Target, a bacterial GGDEF domain-containing protein: MSTLQQIASLEAHRAVRSGRWFSLLRIAPPGWAALDSDVEELAAVVRAHLRRTDAVLRVRDREIGVVLIETVGDDVHVAVDRLREALAARLPWLEVRIGWASVGPGQRPTWQEAWRWAGQLLVAAAAVPAAA

Starting design, an 88-residue minibinder: MKEVLELTKEEIKEVIEEAEKQENPDKNVKIVEFDGTTFIVVPTEDSTVIIDVENGALVSKFKDGTINVFKVKIYKDGSVSGIPIKVQ

Computed backbone of the complex, before any changes:
Amino acid sequence: MSTLQQIASLEAHRAVRSGRWFSLLRIAPPGWAALDSDVEELAAVVRAHLRRTDAVLRVRDREIGVVLIETVGDDVHVAVDRLREALAARLPWLEVRIGWASVGPGQRPTWQEAWRWAGQLLVAAAAVPAAA
Amino acid sequence: MKEVLELTKEEIKEVIEEAEKQENPDKNVKIVEFDGTTFIVVPTEDSTVIIDVENGALVSKFKDGTINVFKVKIYKDGSVSGIPIKVQ
Repeated sequence: MSTLQQIASLEAHRAVRSGRWFSLLRIAPPGWAALDSDVEELAAVVRAHLRRTDAVLRVRDREIGVVLIETVGDDVHVAVDRLREALAARLPWLEVRIGWASVGPGQRPTWQEAWRWAGQLLVAAAAVPAAA
Repeated sequence: MKEVLELTKEEIKEVIEEAEKQENPDKNVKIVEFDGTTFIVVPTEDSTVIIDVENGALVSKFKDGTINVFKVKIYKDGSVSGIPIKVQ
């Protein structure tokens, strides 16, 4: 069981008990544009601009996974805006896409479904160019 | 004109097959017209994603046959969020 799976599973149990929500983010540069060192720097910038209680993990070869504790809806946008500002300042050459989904206290979605959805949404974000 | 949310399982397969016929590498974003609507089709490691940008919707067909359908919101901050509508 990966570290992300352990954290997400634990937080899902907390959500059921407490009636609280959390969110899963998947962050990646376009695959054709990113070096391994860029992904390491991306992770460091993301870590530096999230709360200590939030999780930031490199997942897959060129992807960062994020667990935003007790964060849903408009609060995700506040976090994403902060990350985008930091990335523009620290890594201006690196374009990134973000897909996310939230997990609540109900039976659905499970955290596995939300993670899968965030990945599908990340693909949508990468496929729709910013210059639309 | 047919939105991605109106596609049947059979039509989803047709859109994916049309994308696969194109002379692009299978990792590239492909554009398919179907019933008057332009879809963006993206193969991934475990699924093929069909995106209807104009109508804010997305369909994913997984290798195991599962189909997820989403209403999606694309935000100014470049992030995408969605609410699943059905799983088949």

The site combined a target strand, Ile98 to Ser102, with neighboring helices, notably the one carrying Trp117, Gln120, Leu121 and Ala124. The starting binder paired its sixth strand with the target strand and laid its sheet across that helix. All structures and outcomes here are a model's predictions, and none was verified by measurement.

Each round mutated the best design so far, the parent. Mutated residues belong to the binder, and their contact partners to the target.

Round 1 made D77A+S79P. Asp77 had rested on target Val80 near like-charged Asp81, its backbone bonded to Arg84, while Ser79 lay against Ile98. The pair was predicted to destabilize the complex. The variant could not be placed reliably, but proline lacks a backbone NH and may have distorted the pairing strand.

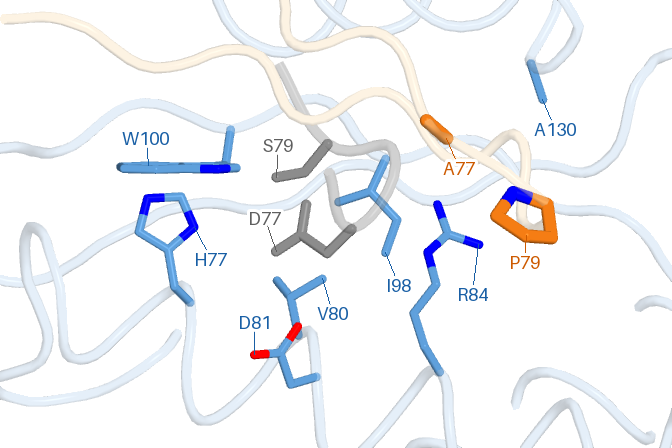
D77A+S79P overlaid on the parent's pose near target Val80, Arg84 and Ile98, with old side chains gray, new ones orange and target residues blue. Only one of the repeated predictions is pictured each time, with dashes for its possible hydrogen bonds; a bond that most other predictions lack is treated as absent in the text.

Round 2 tried F62Q+G82Y. Phe62 had covered target Arg116 and Gln120, and Gly82 had grazed Trp100 and Leu121. The variant showed a loss in predicted affinity. Its position was uncertain; either removing an aromatic surface or crowding the paired strands could have been responsible.

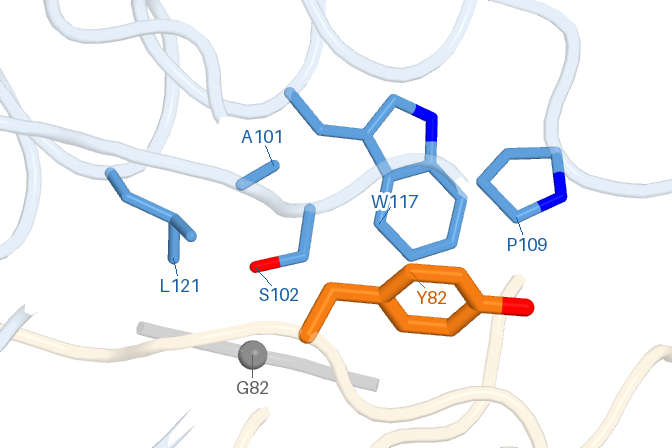
G82Y with target Ala101, Ser102, Trp117 and Leu121.

Round 3 introduced L58M+G78A. Leu58 had brushed target Leu121 and Ala124, and Gly78 had skimmed Arg84, Ile98 and Ala125. In this model, the binder appeared no better or worse at binding. Met58 settled against Gln120, Leu121 and Ala124, Ala78 made only light contacts, and binder Ser81 gained a hydrogen bond to Trp100. The extra contact evidently brought no net benefit.

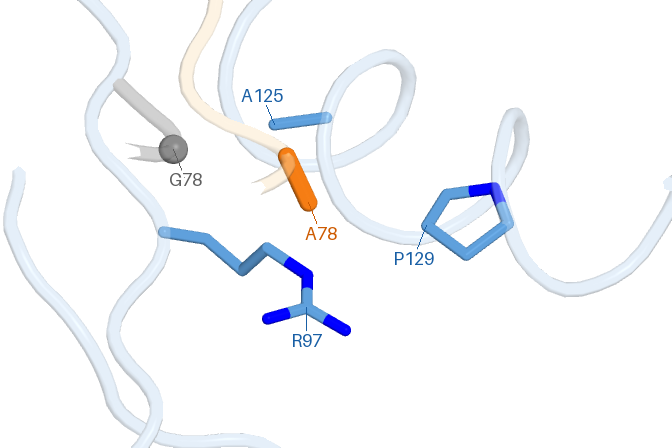
G78A with target Arg97, Ala125 and Pro129, the parent overlaid on the variant's pose.

Round 4 made P84I, replacing a proline that sat against target Trp117. Predicted affinity stayed about the same. Isoleucine could plausibly offer the indole a similar nonpolar surface, but the variant's placement was too doubtful to confirm this.

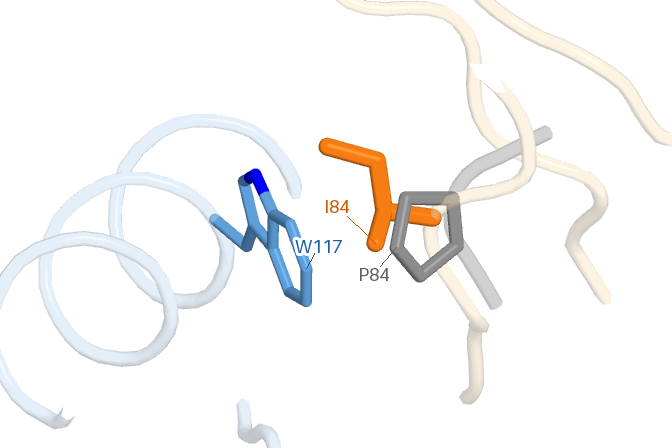
P84I overlaid on the parent's pose beside target Trp117.

Round 5 combined V49P+S81D. Val49 had lightly touched target Val123, and Ser81 had rested on Trp100. The modelled complex was destabilized. No dependable geometry emerged, though a proline within a strand and a charge against an aromatic ring were both plausible costs.

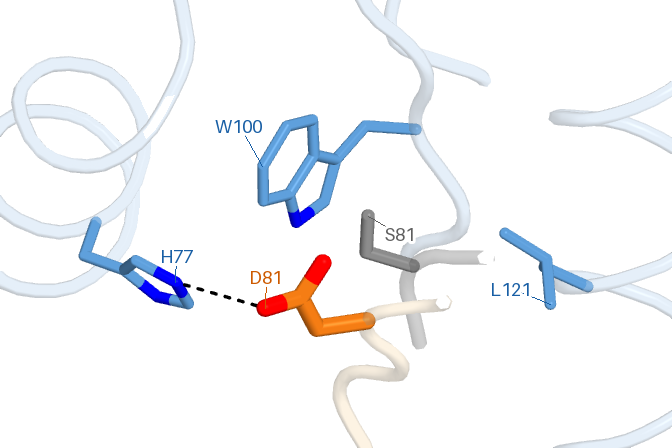
S81D with target His77, Trp100 and Leu121.

Round 6 tested N68H+F70Q. Asn68 had grazed target Trp117 and Gln120, while Phe70 had lain firmly against both. Computed affinity showed essentially no change. His68 rested on Trp117 and hydrogen-bonded to it, and Gln70 kept Trp117 but lost Gln120, so gain and loss may have cancelled.

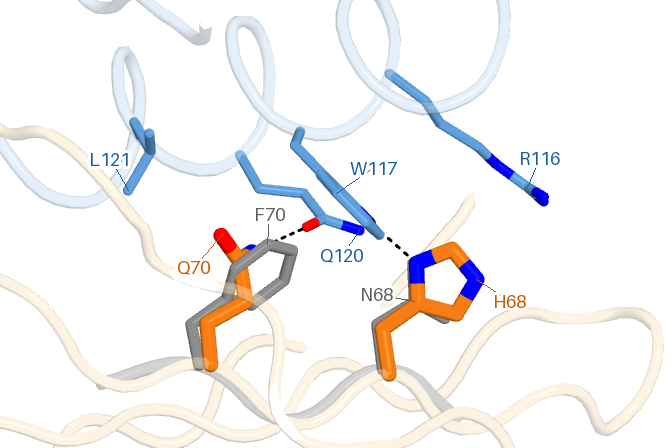
N68H+F70Q with target Arg116, Trp117, Gln120 and Leu121.

Round 7 made T48Y, at a strand position with no consistent target contact. In this model, the mutation left the binder better at binding, and the variant became the parent. Tyr48 did not engage the target either, although binder Ser81 gained a hydrogen bond to the Trp100 backbone. The effect was presumably indirect, perhaps through a steadier sheet.

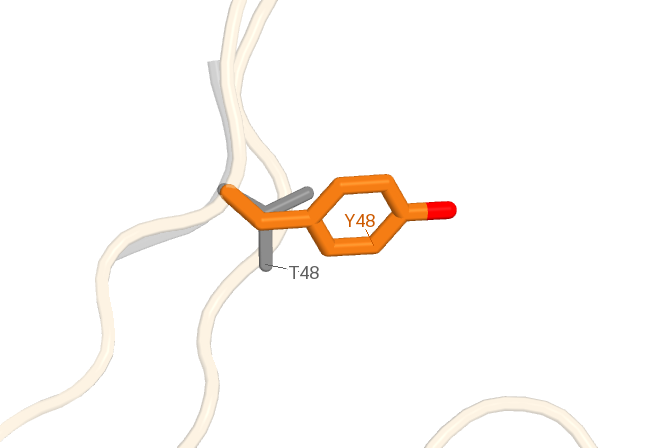
T48Y, with no target residue close enough to draw.

Round 8 paired D77S+V87T. In this parent, Asp77 hydrogen-bonded to target His77 and kept its contacts with Val80 and Arg84, still near Asp81; Val87 had no regular partner. Predicted affinity went down. Ser77 merely brushed Glu95, and Thr87 brushed Trp117. Binder Tyr75, Ser79 and Val80 all lost interactions with Trp100, suggesting that the pairing strand had slipped.

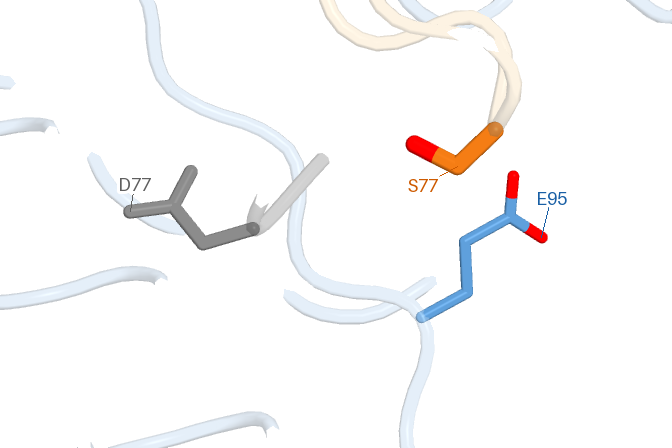
D77S with target Glu95, the parent overlaid on the variant's pose.

Round 9 tried V72L+V80N. Val72 had skimmed target Leu121. Binder Val80 had paired its backbone with Ile98 and Trp100 and tucked its side chain against Leu121 and Ala125. The mutations were predicted to destabilize the complex. The model found no convincing arrangement, but a polar amide would probably suit that nonpolar recess poorly.

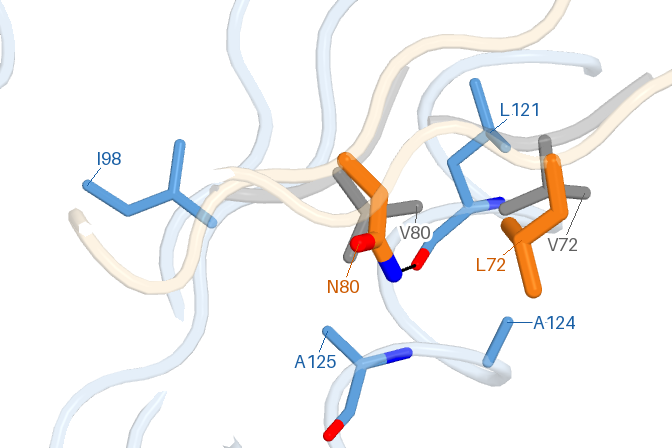
V72L+V80N with target Ile98, Leu121, Ala124 and Ala125.

Round 10 made G78Q+V80N, changing the same valine along with a glycine whose backbone bonded to target Arg84. The variant suffered a large loss in predicted affinity, and its binding mode was unresolved. The steeper drop hinted that glutamine fitted badly at the start of the pairing strand, though it was never tested alone.

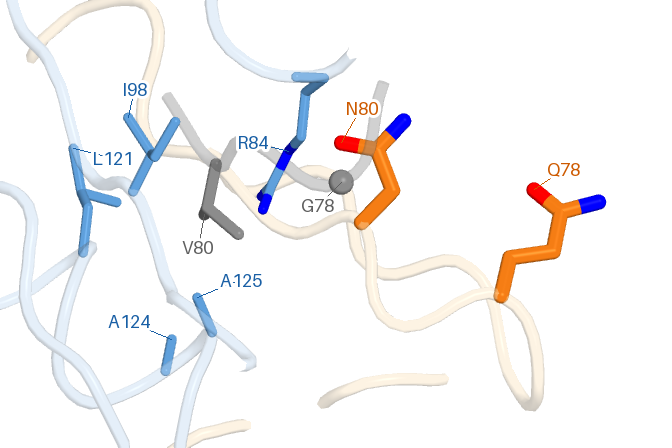
G78Q+V80N overlaid on the parent's pose near target Arg84, Ile98, Leu121 and Ala125.

Round 11 introduced L58V+Y75S. Leu58 had grazed target Gln120 and Ala124, and Tyr75 had lain against His77 and Trp100. In this model, the binder appeared worse at binding. Val58 only brushed Ala124, Ser75 only brushed His77, and binder Ser81 lost its bond to the Trp100 backbone. Removing the aromatic ring was the likelier cost, since it had made the firmer contacts.

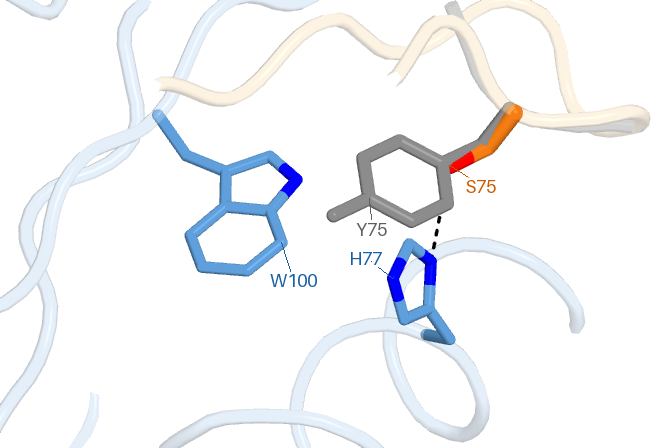
Y75S with target His77 and Trp100.

Round 12 made V80L alone, at the valine facing target Leu121 and Ala125. Predicted affinity fell, and the variant could not be positioned with confidence. Together with the asparagine variants, this suggested that nonpolar character was not enough: the spot seemed to need valine's compact, strand-favoring shape.

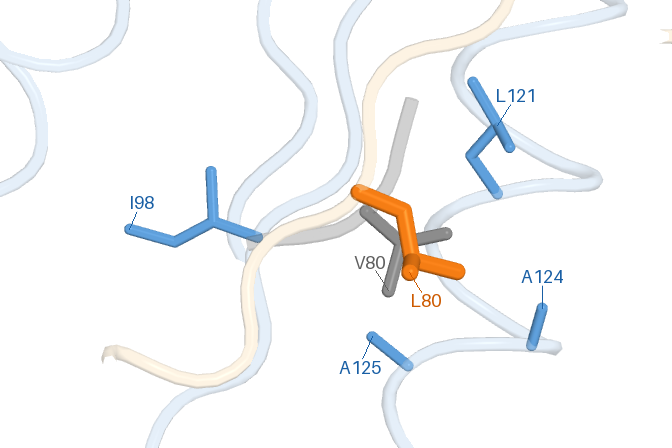
V80L with target Ile98, Leu121, Ala124 and Ala125.

Round 13 combined K71E+S79D. Lys71 had no lasting target contact, while Ser79 lay against Ile98 and hydrogen-bonded to Trp100. The pair strongly stabilized the modelled complex and was carried forward. Asp79 formed a salt bridge with Arg84, bonded to the Ile98 backbone and rested on Ile98 and Trp100. Binder Lys73 gained a salt bridge with Asp74, and binder Phe70 reached Leu121, while binder Val80 shifted from Leu121 to Ala124. Asp79 was the likelier contributor, although Glu71, still without a partner, may have helped through charge.

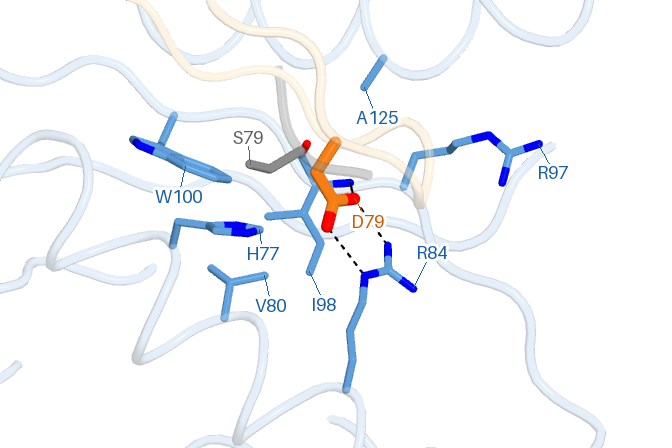
S79D with target Arg84, Ile98 and Trp100.

Round 14 tested V53P+P84L. Val53 had grazed target Val128, and Pro84 had rested on Trp117 with its backbone bonded to Gln107. Computed affinity showed a large loss. Leu84 kept Trp117 but not the Gln107 bond, Pro53 lost contact, and binder Val29, Ile40 and Phe70 came away from Ala131, Val128 and Leu121, respectively. Since isoleucine had seemed tolerable at 84, the new proline may have unsettled the sheet.

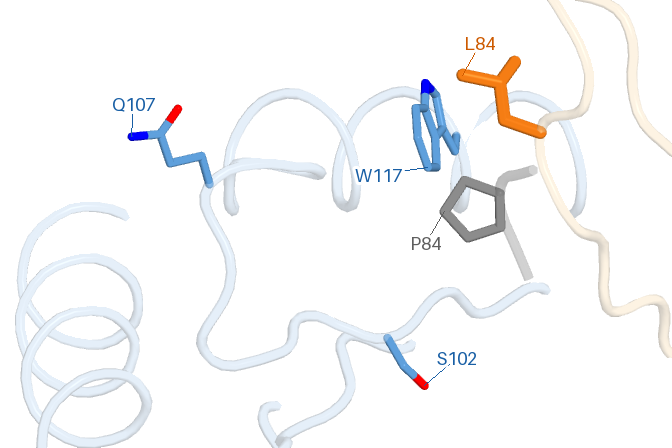
P84L with target Ser102, Gln107 and Trp117.

Round 15 made L5K+D77S. Leu5 had no regular partner, and Asp77 now leaned on target Arg84, still close to Asp81. In this model, binding appeared neither better nor worse. Ser77 only brushed Arg84, binder Ser47 gained a hydrogen bond to Gln120, and binder Asp79 lost its bond to Ile98. Relief of repulsion from Asp81 may have been offset by the lost contacts or by Lys5.

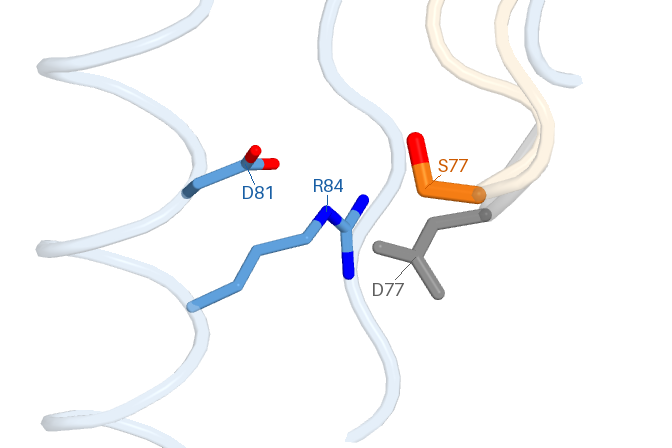
D77S with target Asp81 and Arg84.

Round 16 tried T8S+K61L, at positions that had not engaged the target. Predicted affinity held roughly level. Neither new residue found a partner, and the loss of binder Val29's contact with Ala131 and binder Pro84's bond to Gln107 suggested that these were dispensable.

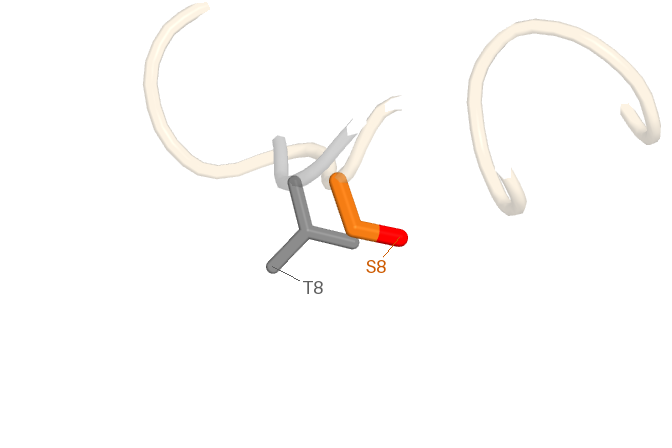
T8S, with no target residue close enough to draw.

Round 17 made E20K, in the binder's first helix, where the glutamate had no persistent target contact. The mutation was predicted to destabilize the complex severely, and left no trustworthy placement. Contacts did not explain this; the charge reversal may have disturbed the binder's fold or its long-range electrostatics.

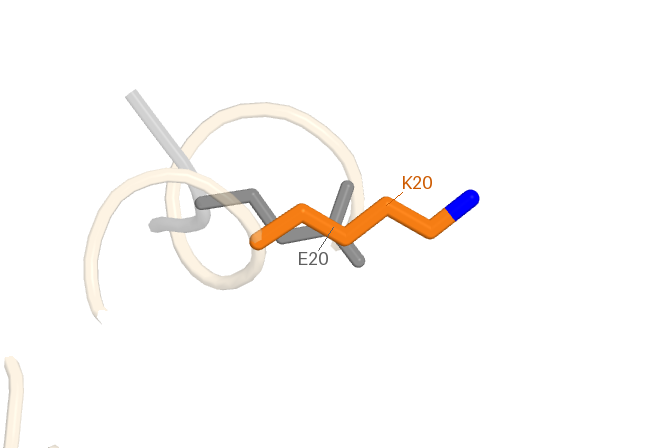
E20K overlaid on the parent's pose, with no target residue close enough to draw.

Round 18 paired V72I+G82N. Val72 had skimmed target Leu121, and Gly82 had formed backbone hydrogen bonds with Trp100 and Ser102. The variant showed a large loss in predicted affinity. Ile72 contacted Leu121 just as lightly, but Asn82 pressed against Ala101 and Leu121 without the backbone bonds. Binder Phe70 lost Leu121, and binder Lys73 lost its salt bridge. As with tyrosine earlier, a side chain at 82 probably wedged the strands apart.

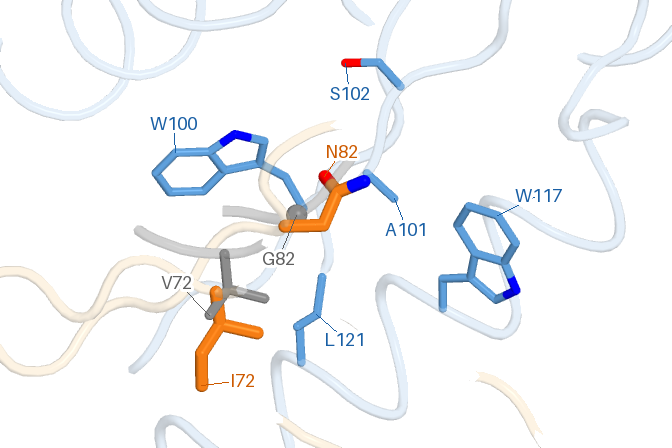
V72I+G82N with target Trp100, Ala101, Ser102 and Leu121.

Round 19 introduced K13E+D77S. Lys13 had no stable target contact, and Asp77 lay against Arg84 near Asp81. In this model, the binder appeared better at binding, and both mutations were kept. Glu13 made no contact, Ser77 brushed Arg84, and binder Leu58 settled onto Gln120, while binder Asp79 again lost its bond to Ile98. Because D77S had brought no gain alongside L5K, the difference may have come from the more negative charge, but neither mutation was isolated.

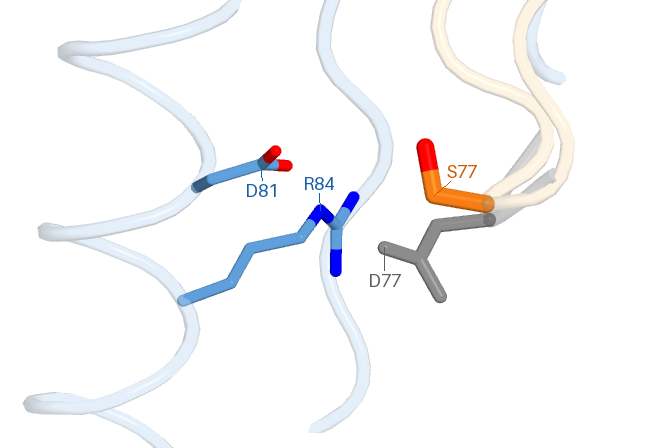
D77S with target Asp81 and Arg84.

That variant, K13E+T48Y+K71E+D77S+S79D, was the best overall. It was predicted to bind far better than the starting design, with a confidently modelled interface.

Final design: MKEVLELTKEEIEEVIEEAEKQENPDKNVKIVEFDGTTFIVVPTEDSYVIIDVENGALVSKFKDGTINVFEVKIYKSGDVSGIPIKVQ

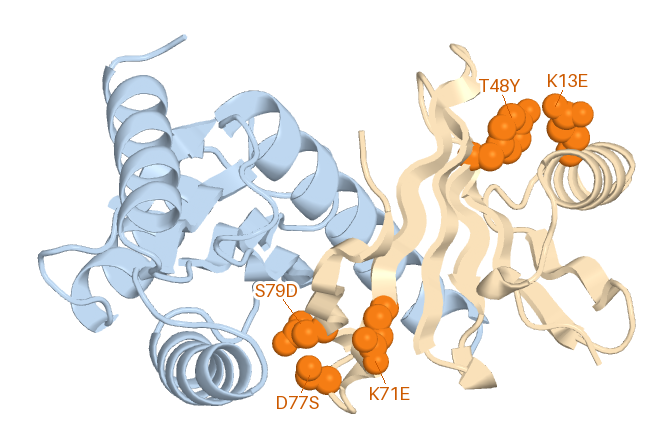
The final complex, with the target pale blue, the binder pale orange and side chains that differ from the start as orange spheres.

The predictions favored, above all, a binder strand paired closely with target Ile98 to Ser102. That meant a compact valine at binder position 80, facing target Ala124 and Ala125, and glycine at 82. They also favored aspartate at 79 to meet target Arg84, and an aromatic at 75 against His77 and Trp100. Across the target helix, binder Phe62, Phe70 and Pro84 covered the Arg116 to Leu121 stretch, Ser60 hydrogen-bonded to Gln120, and aliphatic residues at 40, 42, 49, 51 and 74 met Val123, Ala124 and Val128. Binder positions 58, 68 and 70 seemed to allow some variation.

Away from the interface, the predictions favored tyrosine at binder position 48 and, more tentatively, acidic residues at 13, 20 and 71. They argued against leucine or asparagine at 80 and lysine at 20. On the weaker evidence of paired mutations, they also argued against new prolines in or beside the sheet, a small residue at 75 and any enlargement of Gly82.